# Fitting a helical minibinder to a bacterial cold-shock domain

A binder for this bacterial CSD (cold-shock domain) protein has to cover exposed aromatic and aliphatic side chains on a β-sheet while accommodating the charged and polar groups around them. The starting design, an 89-residue minibinder, approaches this mixed surface with helices 1 and 4.

Target: MKGTVELFNEAKGFGFIKPDEGEKHLIVQRGNIIAPSHSLIEGQRVEFEIIQGEKGLEAVKVNIL

Starting design: SVDYNQLFMIADFIEDEFNDLDFSAEARRKIRKIIKKYEKAGNNEEELEEILDLLIDLYRDLVRYLKKKGSPDAAKVERILSILLSQKQ

A model of the two together, with the target as the first chain:
Amino acid sequence: MKGTVELFNEAKGFGFIKPDEGEKHLIVQRGNIIAPSHSLIEGQRVEFEIIQGEKGLEAVKVNIL
Amino acid sequence: SVDYNQLFMIADFIEDEFNDLDFSAEARRKIRKIIKKYEKAGNNEEELEEILDLLIDLYRDLVRYLKKKGSPDAAKVERILSILLSQKQ
């Protein structure tokens, strides 16, 4: 699935992704970001899978496009 | 319905970010009071829905305020509002 990074807090190590399909924003945690920096920037296009995590629905295997 | 764990992550994000934003002391106090209400609500769906609505209303006002004064922080506050609104779906 594809989406856009809405916000990412570097100090907290998490942020929110707006998926292209569906209405709820997804939580993304640093440990689930594949990119070498393990970080995201607002507006980045990403590809990911959705799982039911401890903190609700989460984006995992997050790749920067 | 409102997911407690999702709202917790949003509230934690808000609490970390608002000190760096161009908010009045009154706005910060209102945010803190709403976060305290959330911490006491537990998994009560009706209370969580009310808290979400309070946050949405407050952030709508904050966006208008920041846009009126020309603050660059308006964009970030709008993105937080977008995340809050997504929880009503």
């Amino acid at each position: 699935m594809k989406g856009t990074v809405e916000l990412f807090n570097e100090a907290k190590g998490f942020g929110f992704i707006k998926p292209d399909e569906g209405e709820k924003h997804l939580i993304v945690q640093r440990g689930n970001i594949i990119a070498p920096s393990h970080s995201l920037i607002e507006g980045q296009r990403v590809e990911f899978e959705i799982i039911q995590g401890e903190k609700g629905l989460e984006a995992v295997k997050v790749n920067i496009l | 319905s409102v997911d407690y764990n999702q709202l917790f992550m949003i509230a934690d994000f808000i609490e970390d970010e608002f000190n760096d934003l161009d908010f009045s002391a009154e706005a910060r106090r209102k945010i803190r009071k709403i976060i305290k209400k959330y911490e006491k609500a537990g998994n009560n769906e009706e209370e969580l829905e009310e808290i979400l609505d309070l946050l949405i209303d407050l952030y709508r006002d904050l966006v208008r305020y920041l846009k009126k004064k020309g603050s660059p922080d308006a964009a970030k506050v709008e993105r937080i509002l977008s995340i809050l609104l997504s929880q009503k779906q």

All structures and binding outcomes here are computed predictions, not measurements. At each step a script makes substitutions in the binder, and the variant is compared with the template, the best design up to that point.

## Step 1

In p.Ile10Glu/p.Phe13Gly, both substitutions fall on helix 1. Ile10 rests on target Phe16, and Phe13 on target Leu7, Asn9, Phe14 and Phe16. The pair is predicted to be severely damaging, and no reliable pose emerges. Removing a ring and placing a charge beside the target's aromatics probably both contribute.

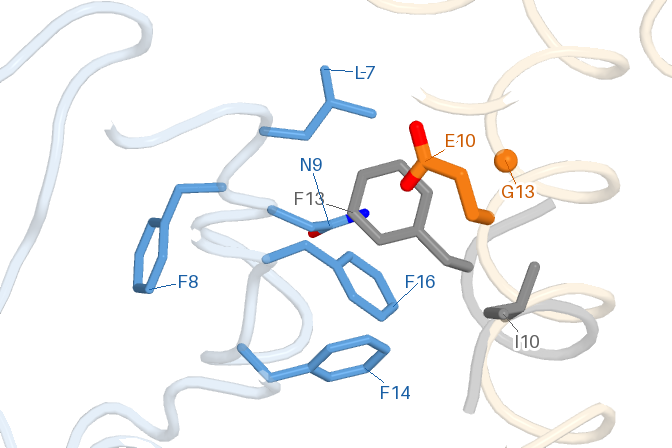
Substitutions p.Ile10Glu/p.Phe13Gly, laid onto the earlier pose near target Leu7, Phe14 and Phe16, with old side chains gray, new ones orange and target residues blue. Only one of the repeated predictions is pictured each time, with dashes for its possible hydrogen bonds; the text goes by what most predictions agree on, which may be fewer bonds.

## Step 2

The variant p.Asp3Val/p.Phe13Leu/p.Glu17Lys alters a loop residue grazing target Gly56, the same ring, and a helix 1 glutamate hydrogen-bonded to target Asn9. It scores below the template, with no dependable placement. Leucine may cover the hydrophobic patch less fully, and lysine cannot accept glutamate's hydrogen bond.

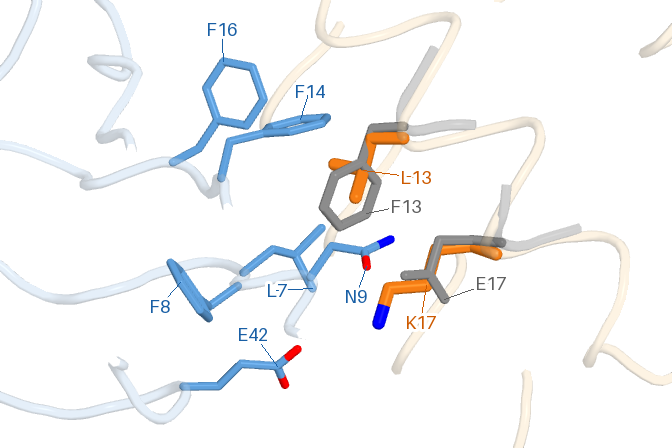
Substitutions p.Phe13Leu/p.Glu17Lys near target Leu7, Asn9, Phe14 and Phe16.

## Step 3

On helix 4, p.Arg79Leu/p.Ser82Tyr replaces an arginine that lies against target Glu6 and Leu7 and forms a salt bridge with Glu42. Ser82 only brushes target Glu6 and His25. By the model, this variant is less likely to bind. Its pose is uncertain, but losing a positive charge beside these glutamates is a plausible cause.

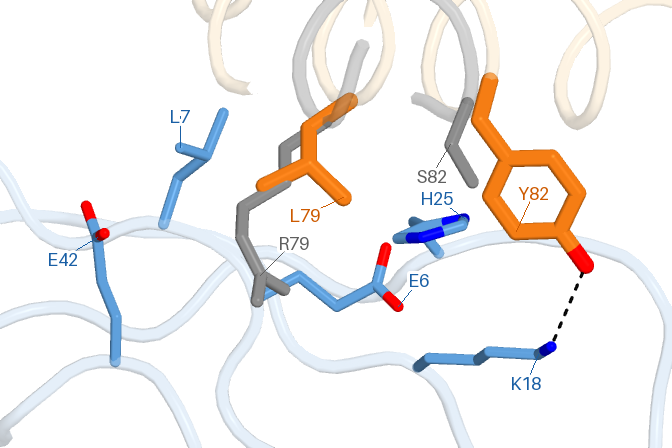
Substitutions p.Arg79Leu/p.Ser82Tyr near target Glu6, Leu7, His25 and Glu42.

## Step 4

In p.Glu26Arg/p.Ile83Val, Glu26 on helix 2 has no steady partner, while Ile83 on helix 4 meets target Glu6, Leu7, Phe16 and His25. The variant scores far above the starting design and becomes the template.

Val83 keeps these contacts except Glu6, and Arg26 stays off the interface. Binder Lys76 gains a salt bridge to target Glu42, Ile80 reaches target Leu7, and Gln89 reaches target Lys24, although Ser86 loses its hydrogen bond to the target His25 backbone. The smaller valine may let helix 4 settle better, but neither substitution is tested alone.

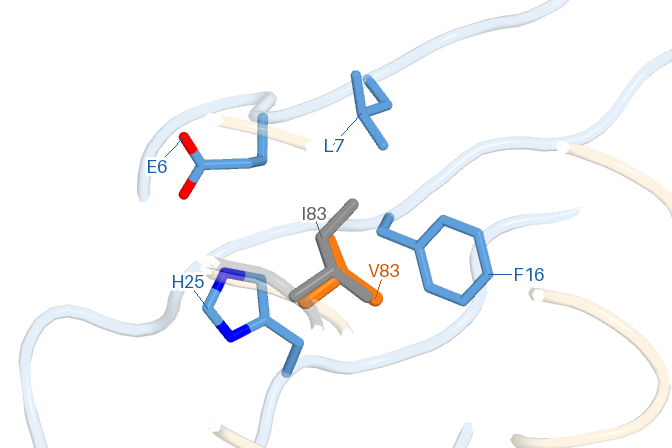
Substitution p.Ile83Val near target Glu6, Leu7, Phe16 and His25.

## Step 5

The conservative pair p.Ile10Leu/p.Asp12Glu changes the isoleucine on target Phe16 and a helix 1 aspartate that pairs with target Lys12 and touches Phe14. It is predicted to be strongly damaging. Leu10 still meets the ring and Glu12 keeps the salt bridge, so the contacts do not explain the drop.

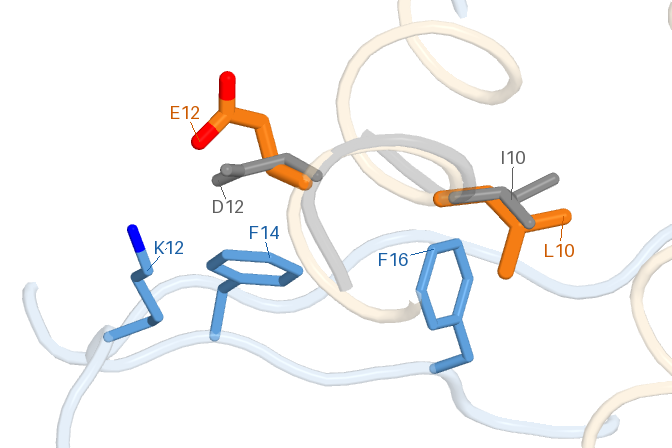
Substitutions p.Ile10Leu/p.Asp12Glu near target Lys12, Phe14 and Phe16.

## Step 6

Two charges are reversed in p.Asp22Arg/p.Glu50Arg, in a loop and on helix 3, where neither residue steadily contacts the target. The result scores below the template. The arginines find no partners, and binder Gln89 leaves target Lys24. An indirect effect on the binder's fold or overall charge is possible.

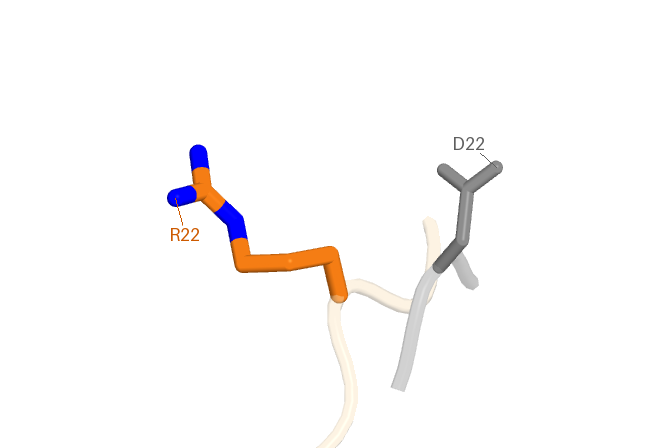
Substitution p.Asp22Arg, with the old binder laid onto the new pose and no target residue close enough to draw.

## Step 7

In p.Asn5Gly/p.Glu17Asp/p.Ile35Ala, Asn5 on helix 1 hydrogen-bonds to the target Glu54 backbone and touches Lys55. Glu17 bonds to target Asn9, and Ile35 on helix 2 is off the interface. The model finds the variant less likely to bind.

Gly5 only skims the target loop, Asp17 loses Asn9, and the salt bridge from binder Lys76 disappears. Aspartate may be too short, while Ala35 could loosen the binder's own packing.

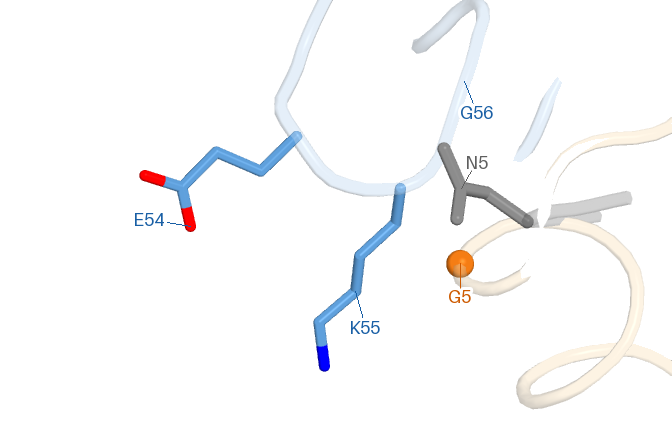
Substitution p.Asn5Gly near target Glu54, Lys55 and Gly56.

## Step 8

With p.Asp16Asn/p.Glu17Gln/p.Ser82His, two helix 1 acids that hydrogen-bond to target Asn9 become amides, and the peripheral Ser82 grows. Asp16 also touches target Lys12. The combination is predicted to be damaging. Asn16 keeps only Lys12, Gln17 scarcely reaches Asn9, and His82 stays marginal. Leaving target Asn9 without a hydrogen-bond partner may account for the decline.

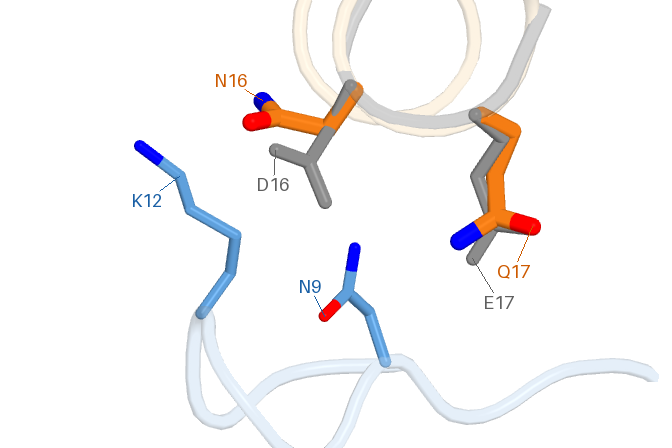
Substitutions p.Asp16Asn/p.Glu17Gln near target Asn9 and Lys12.

## Step 9

The set p.Asp12Glu/p.Glu46Lys/p.Ser82Asn involves the acid paired with target Lys12, a helix 3 residue away from the interface, and the serine near target Glu6. It is predicted to be tolerated, scoring level with the template, which is retained. Glu12 preserves the salt bridge, and Asn82 hydrogen-bonds to target Glu6. That Glu12 is accepted here suggests Leu10 was the liability in step 5.

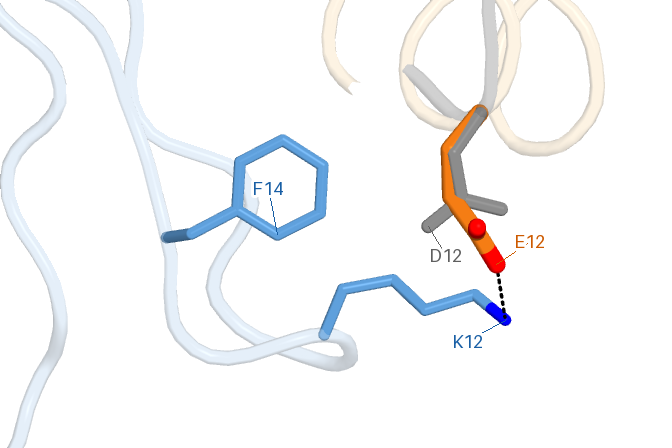
Substitution p.Asp12Glu near target Lys12 and Phe14.

## Step 10

In p.Met9Leu/p.Ile10Pro/p.Ser82Asp, Met9 on helix 1 spans target Phe14, Phe16, Ile27 and Lys55. Ile10 adjoins it on target Phe16, and Ser82 lies at the rim. The variant scores far below the template and has no credible pose. Proline probably disrupts helix 1, obscuring the effects of the other substitutions.

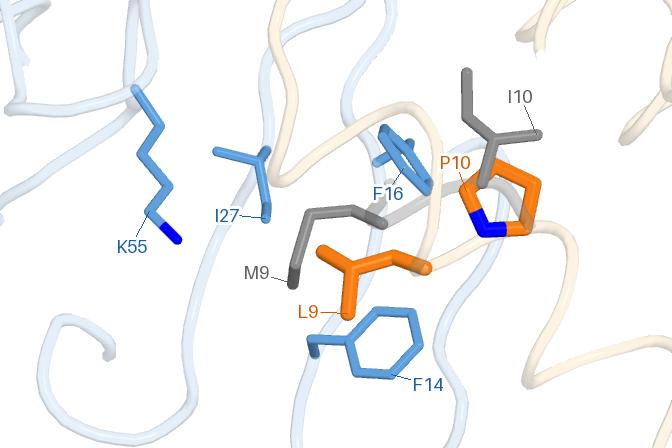
Substitutions p.Met9Leu/p.Ile10Pro near target Phe14, Phe16, Ile27 and Lys55.

## Step 11

The variant p.Met9Arg/p.Arg79Lys/p.Ser82Phe changes that methionine and serine again, along with Arg79, which in this template bonds to the target Glu6 backbone as well as Glu42. By the model, binding is much less likely.

Arg9 touches target Ile27 and hydrogen-bonds to Gln29 but abandons both phenylalanines. Lys79 keeps the salt bridge without the backbone bond, and Phe82 makes little contact. Uncovering the target's aromatic rings is probably the main cost.

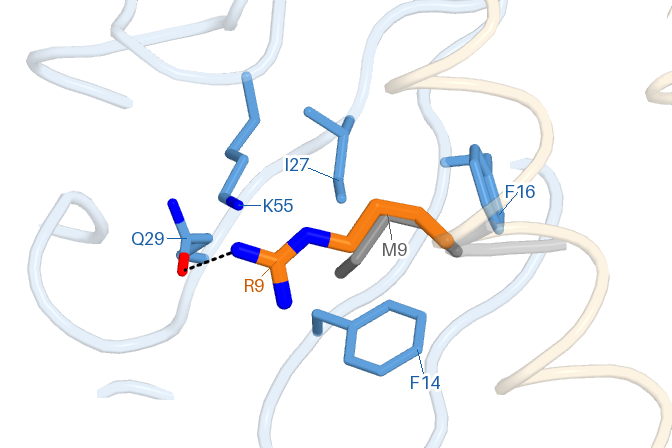
Substitution p.Met9Arg near target Phe14, Phe16, Ile27, Gln29 and Lys55.

## Step 12

Along helix 1, p.Gln6Asn/p.Asp12Lys/p.Asp16Ser alters both aspartates near target Lys12, plus a glutamine that touches target Ile27 and bonds to the His25 and Leu57 backbones. The variant scores about even with the template and is not adopted.

Asn6 keeps only Ile27, binder Lys12 forms no salt bridge, and Ser16 maintains the bond to target Asn9. The lost polar contacts appear dispensable, perhaps because water competes for them.

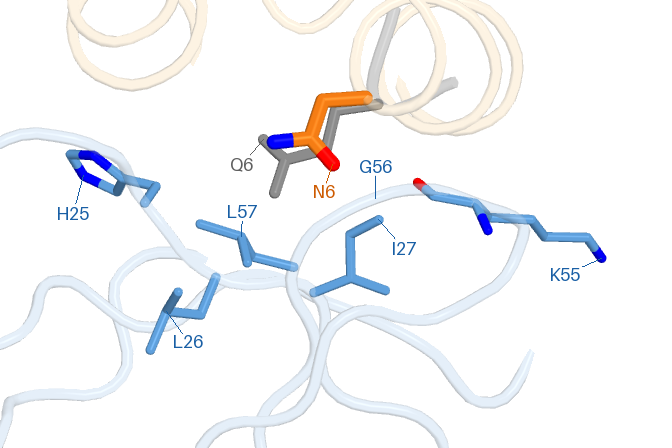
Substitution p.Gln6Asn near target His25, Ile27 and Leu57.

## Step 13

In p.Gln6Thr/p.Ile10Leu, the same glutamine changes together with the isoleucine on target Phe16. This pair is predicted to be damaging. Thr6 retains Ile27 without the backbone bonds, as the tolerated Asn6 does, and Leu10 still touches Phe16. Leucine's recurrence in a poorer variant suggests that isoleucine's shape matters, though the contacts show no difference.

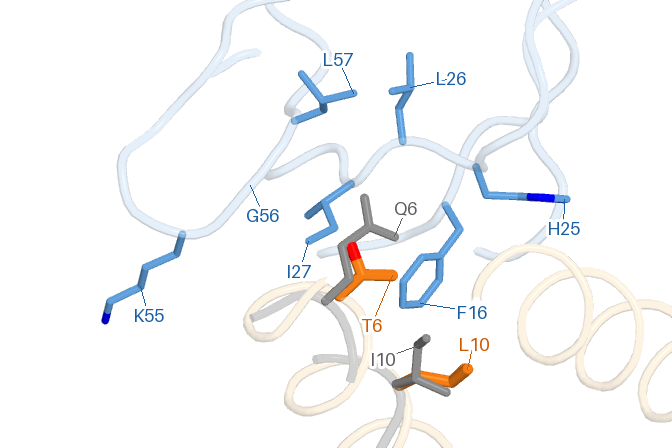
Substitutions p.Gln6Thr/p.Ile10Leu near target Phe16, His25, Ile27 and Leu57.

## Step 14

The set p.Phe8Trp/p.Ile10Val/p.Ser86Gln affects a helix 1 ring that grazes target Lys55, the isoleucine on target Phe16, and a helix 4 serine against target His25. It scores far below the template, and the model cannot place it reliably. Valine may underfill the space over Phe16, or either larger residue may crowd its surroundings.

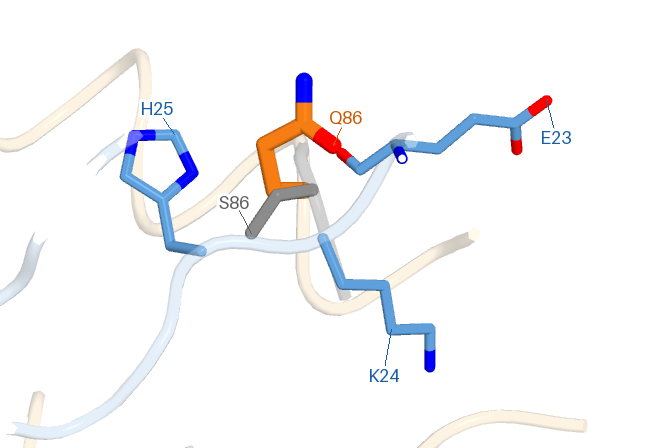
Substitution p.Ser86Gln near target Glu23, Lys24 and His25.

## Step 15

With p.Gln6Ala/p.Met9Ile, the substitutions fall on two helix 1 residues that share target Ile27. The model rates the variant less likely to bind. Ala6 loses Ile27 and the backbone bonds, while Ile9 keeps target Phe14, Phe16 and Ile27 but not Lys55. New contacts elsewhere, including a salt bridge from binder Asp16 to target Lys12, apparently fail to offset the thinner packing.

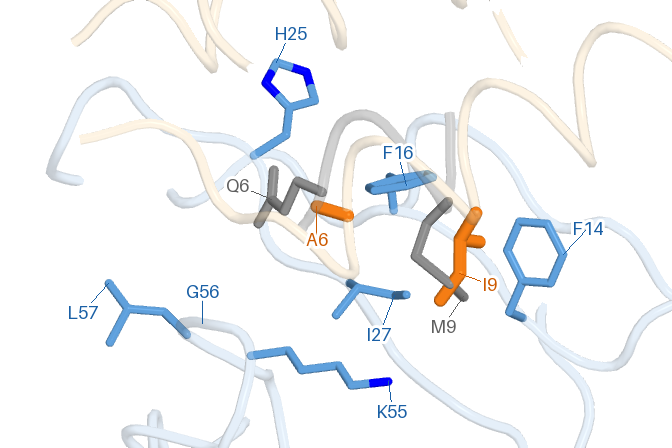
Substitutions p.Gln6Ala/p.Met9Ile near target Phe14, Phe16, Ile27 and Lys55.

## Step 16

In p.Asn5Gly/p.Lys33Arg, the asparagine bonded to the target Glu54 backbone changes alongside a helix 2 lysine with no steady partner. The pair is predicted to be tolerated, without displacing the template. Gly5 loses the bond, and Arg33 makes no lasting contact. The decline in step 7 therefore more probably comes from Asp17 or Ala35.

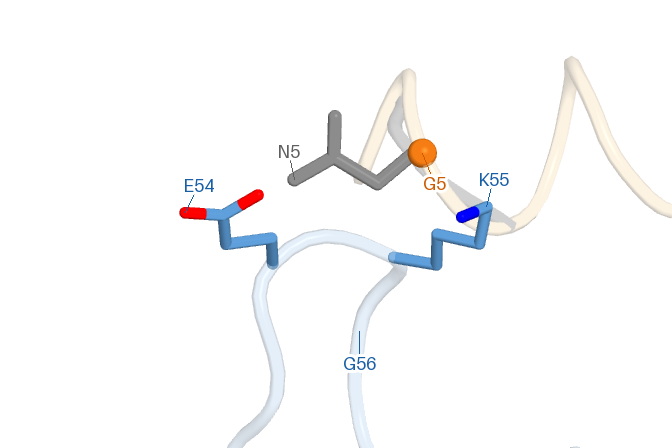
Substitution p.Asn5Gly near target Glu54, Lys55 and Gly56.

## Step 17

The pair p.Asp16Gly/p.Arg79Glu replaces the aspartate at target Asn9 and Lys12 and the arginine paired with target Glu42. It is predicted to be severely damaging. Gly16 hardly reaches its neighbors, and Glu79 still lies on target Glu6 and Leu7 but loses the salt bridge and backbone bond. Repulsion from the target's glutamates is a likely cause, and glycine may also weaken helix 1.

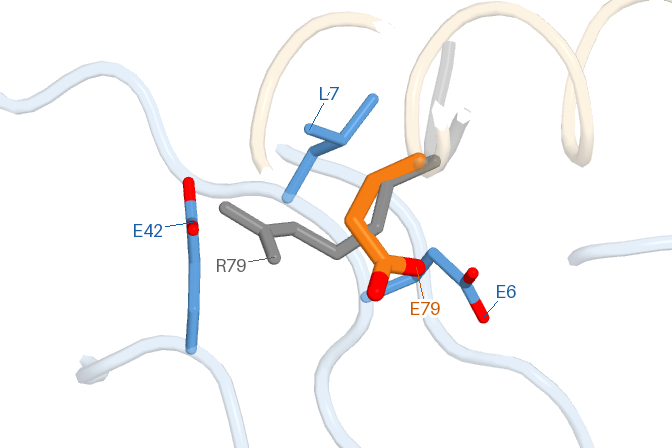
Substitution p.Arg79Glu near target Glu6, Leu7 and Glu42.

## Step 18

In p.Phe8Gly/p.Asp16Ala/p.Ala75Val, Phe8 skims target Lys55, Asp16 meets target Asn9 and Lys12, and Ala75 on helix 4 has no steady partner. The combination is predicted to be strongly advantageous and becomes the template.

Ala16 touches only Lys12, leaving target Asn9 bonded to binder Glu17, while Gly8 and Val75 stay off the interface. Binder Ser86 regains the target His25 backbone, but Asp12 loses its salt bridge and Arg79 its backbone bond. These contacts do not explain the gain. Alanine may stabilize helix 1, though no substitution is isolated.

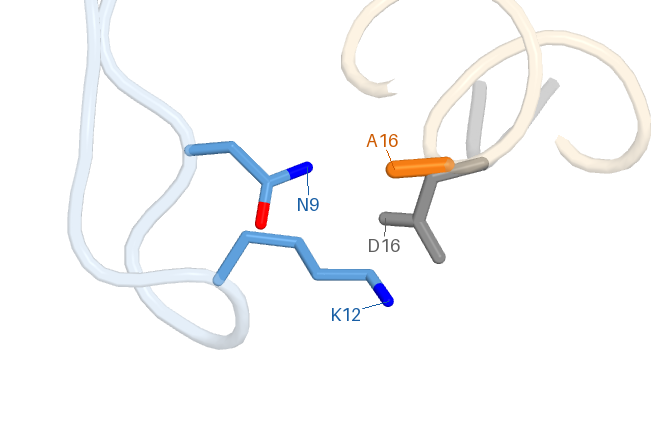
Substitution p.Asp16Ala near target Asn9 and Lys12.

## What the predictions favor

The best design overall, from step 18, carries p.Phe8Gly/p.Asp16Ala/p.Glu26Arg/p.Ala75Val/p.Ile83Val. It scores far above the starting design, with a confidently predicted interface.

Final design: SVDYNQLGMIADFIEAEFNDLDFSARARRKIRKIIKKYEKAGNNEEELEEILDLLIDLYRDLVRYLKKKGSPDAVKVERILSVLLSQKQ

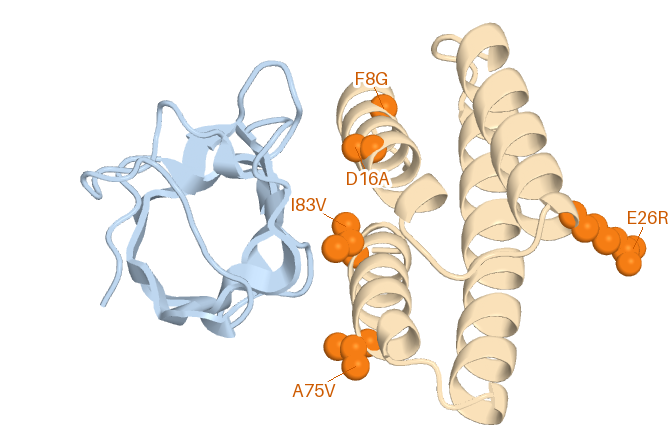
The final complex, with the target pale blue, the binder pale orange and side chains that differ from the start as orange spheres.

The predictions favor hydrophobic cover for target Leu7, Phe14, Phe16 and Ile27. On binder helix 1, that means a long, flexible Met9, a β-branched Ile10 and an aromatic Phe13. Every variant altering these scores lower, though always with other substitutions present. Helix 4 adds Ile80 on target Leu7 and a compact Val83 on target Phe16 and His25.

Around this patch, the model favors positive binder residues, Arg79 and Lys76, facing target Glu42. It also favors an acceptor with the reach of Glu17 for target Asn9, a small polar Ser86 at target His25, and an amide at binder position 6 against target Ile27. Binder positions 5, 12 and 16 appear more permissive.

The changes to avoid, on these predictions, are charges over the aromatic patch, proline within helix 1, and an acidic or hydrophobic residue at binder position 79.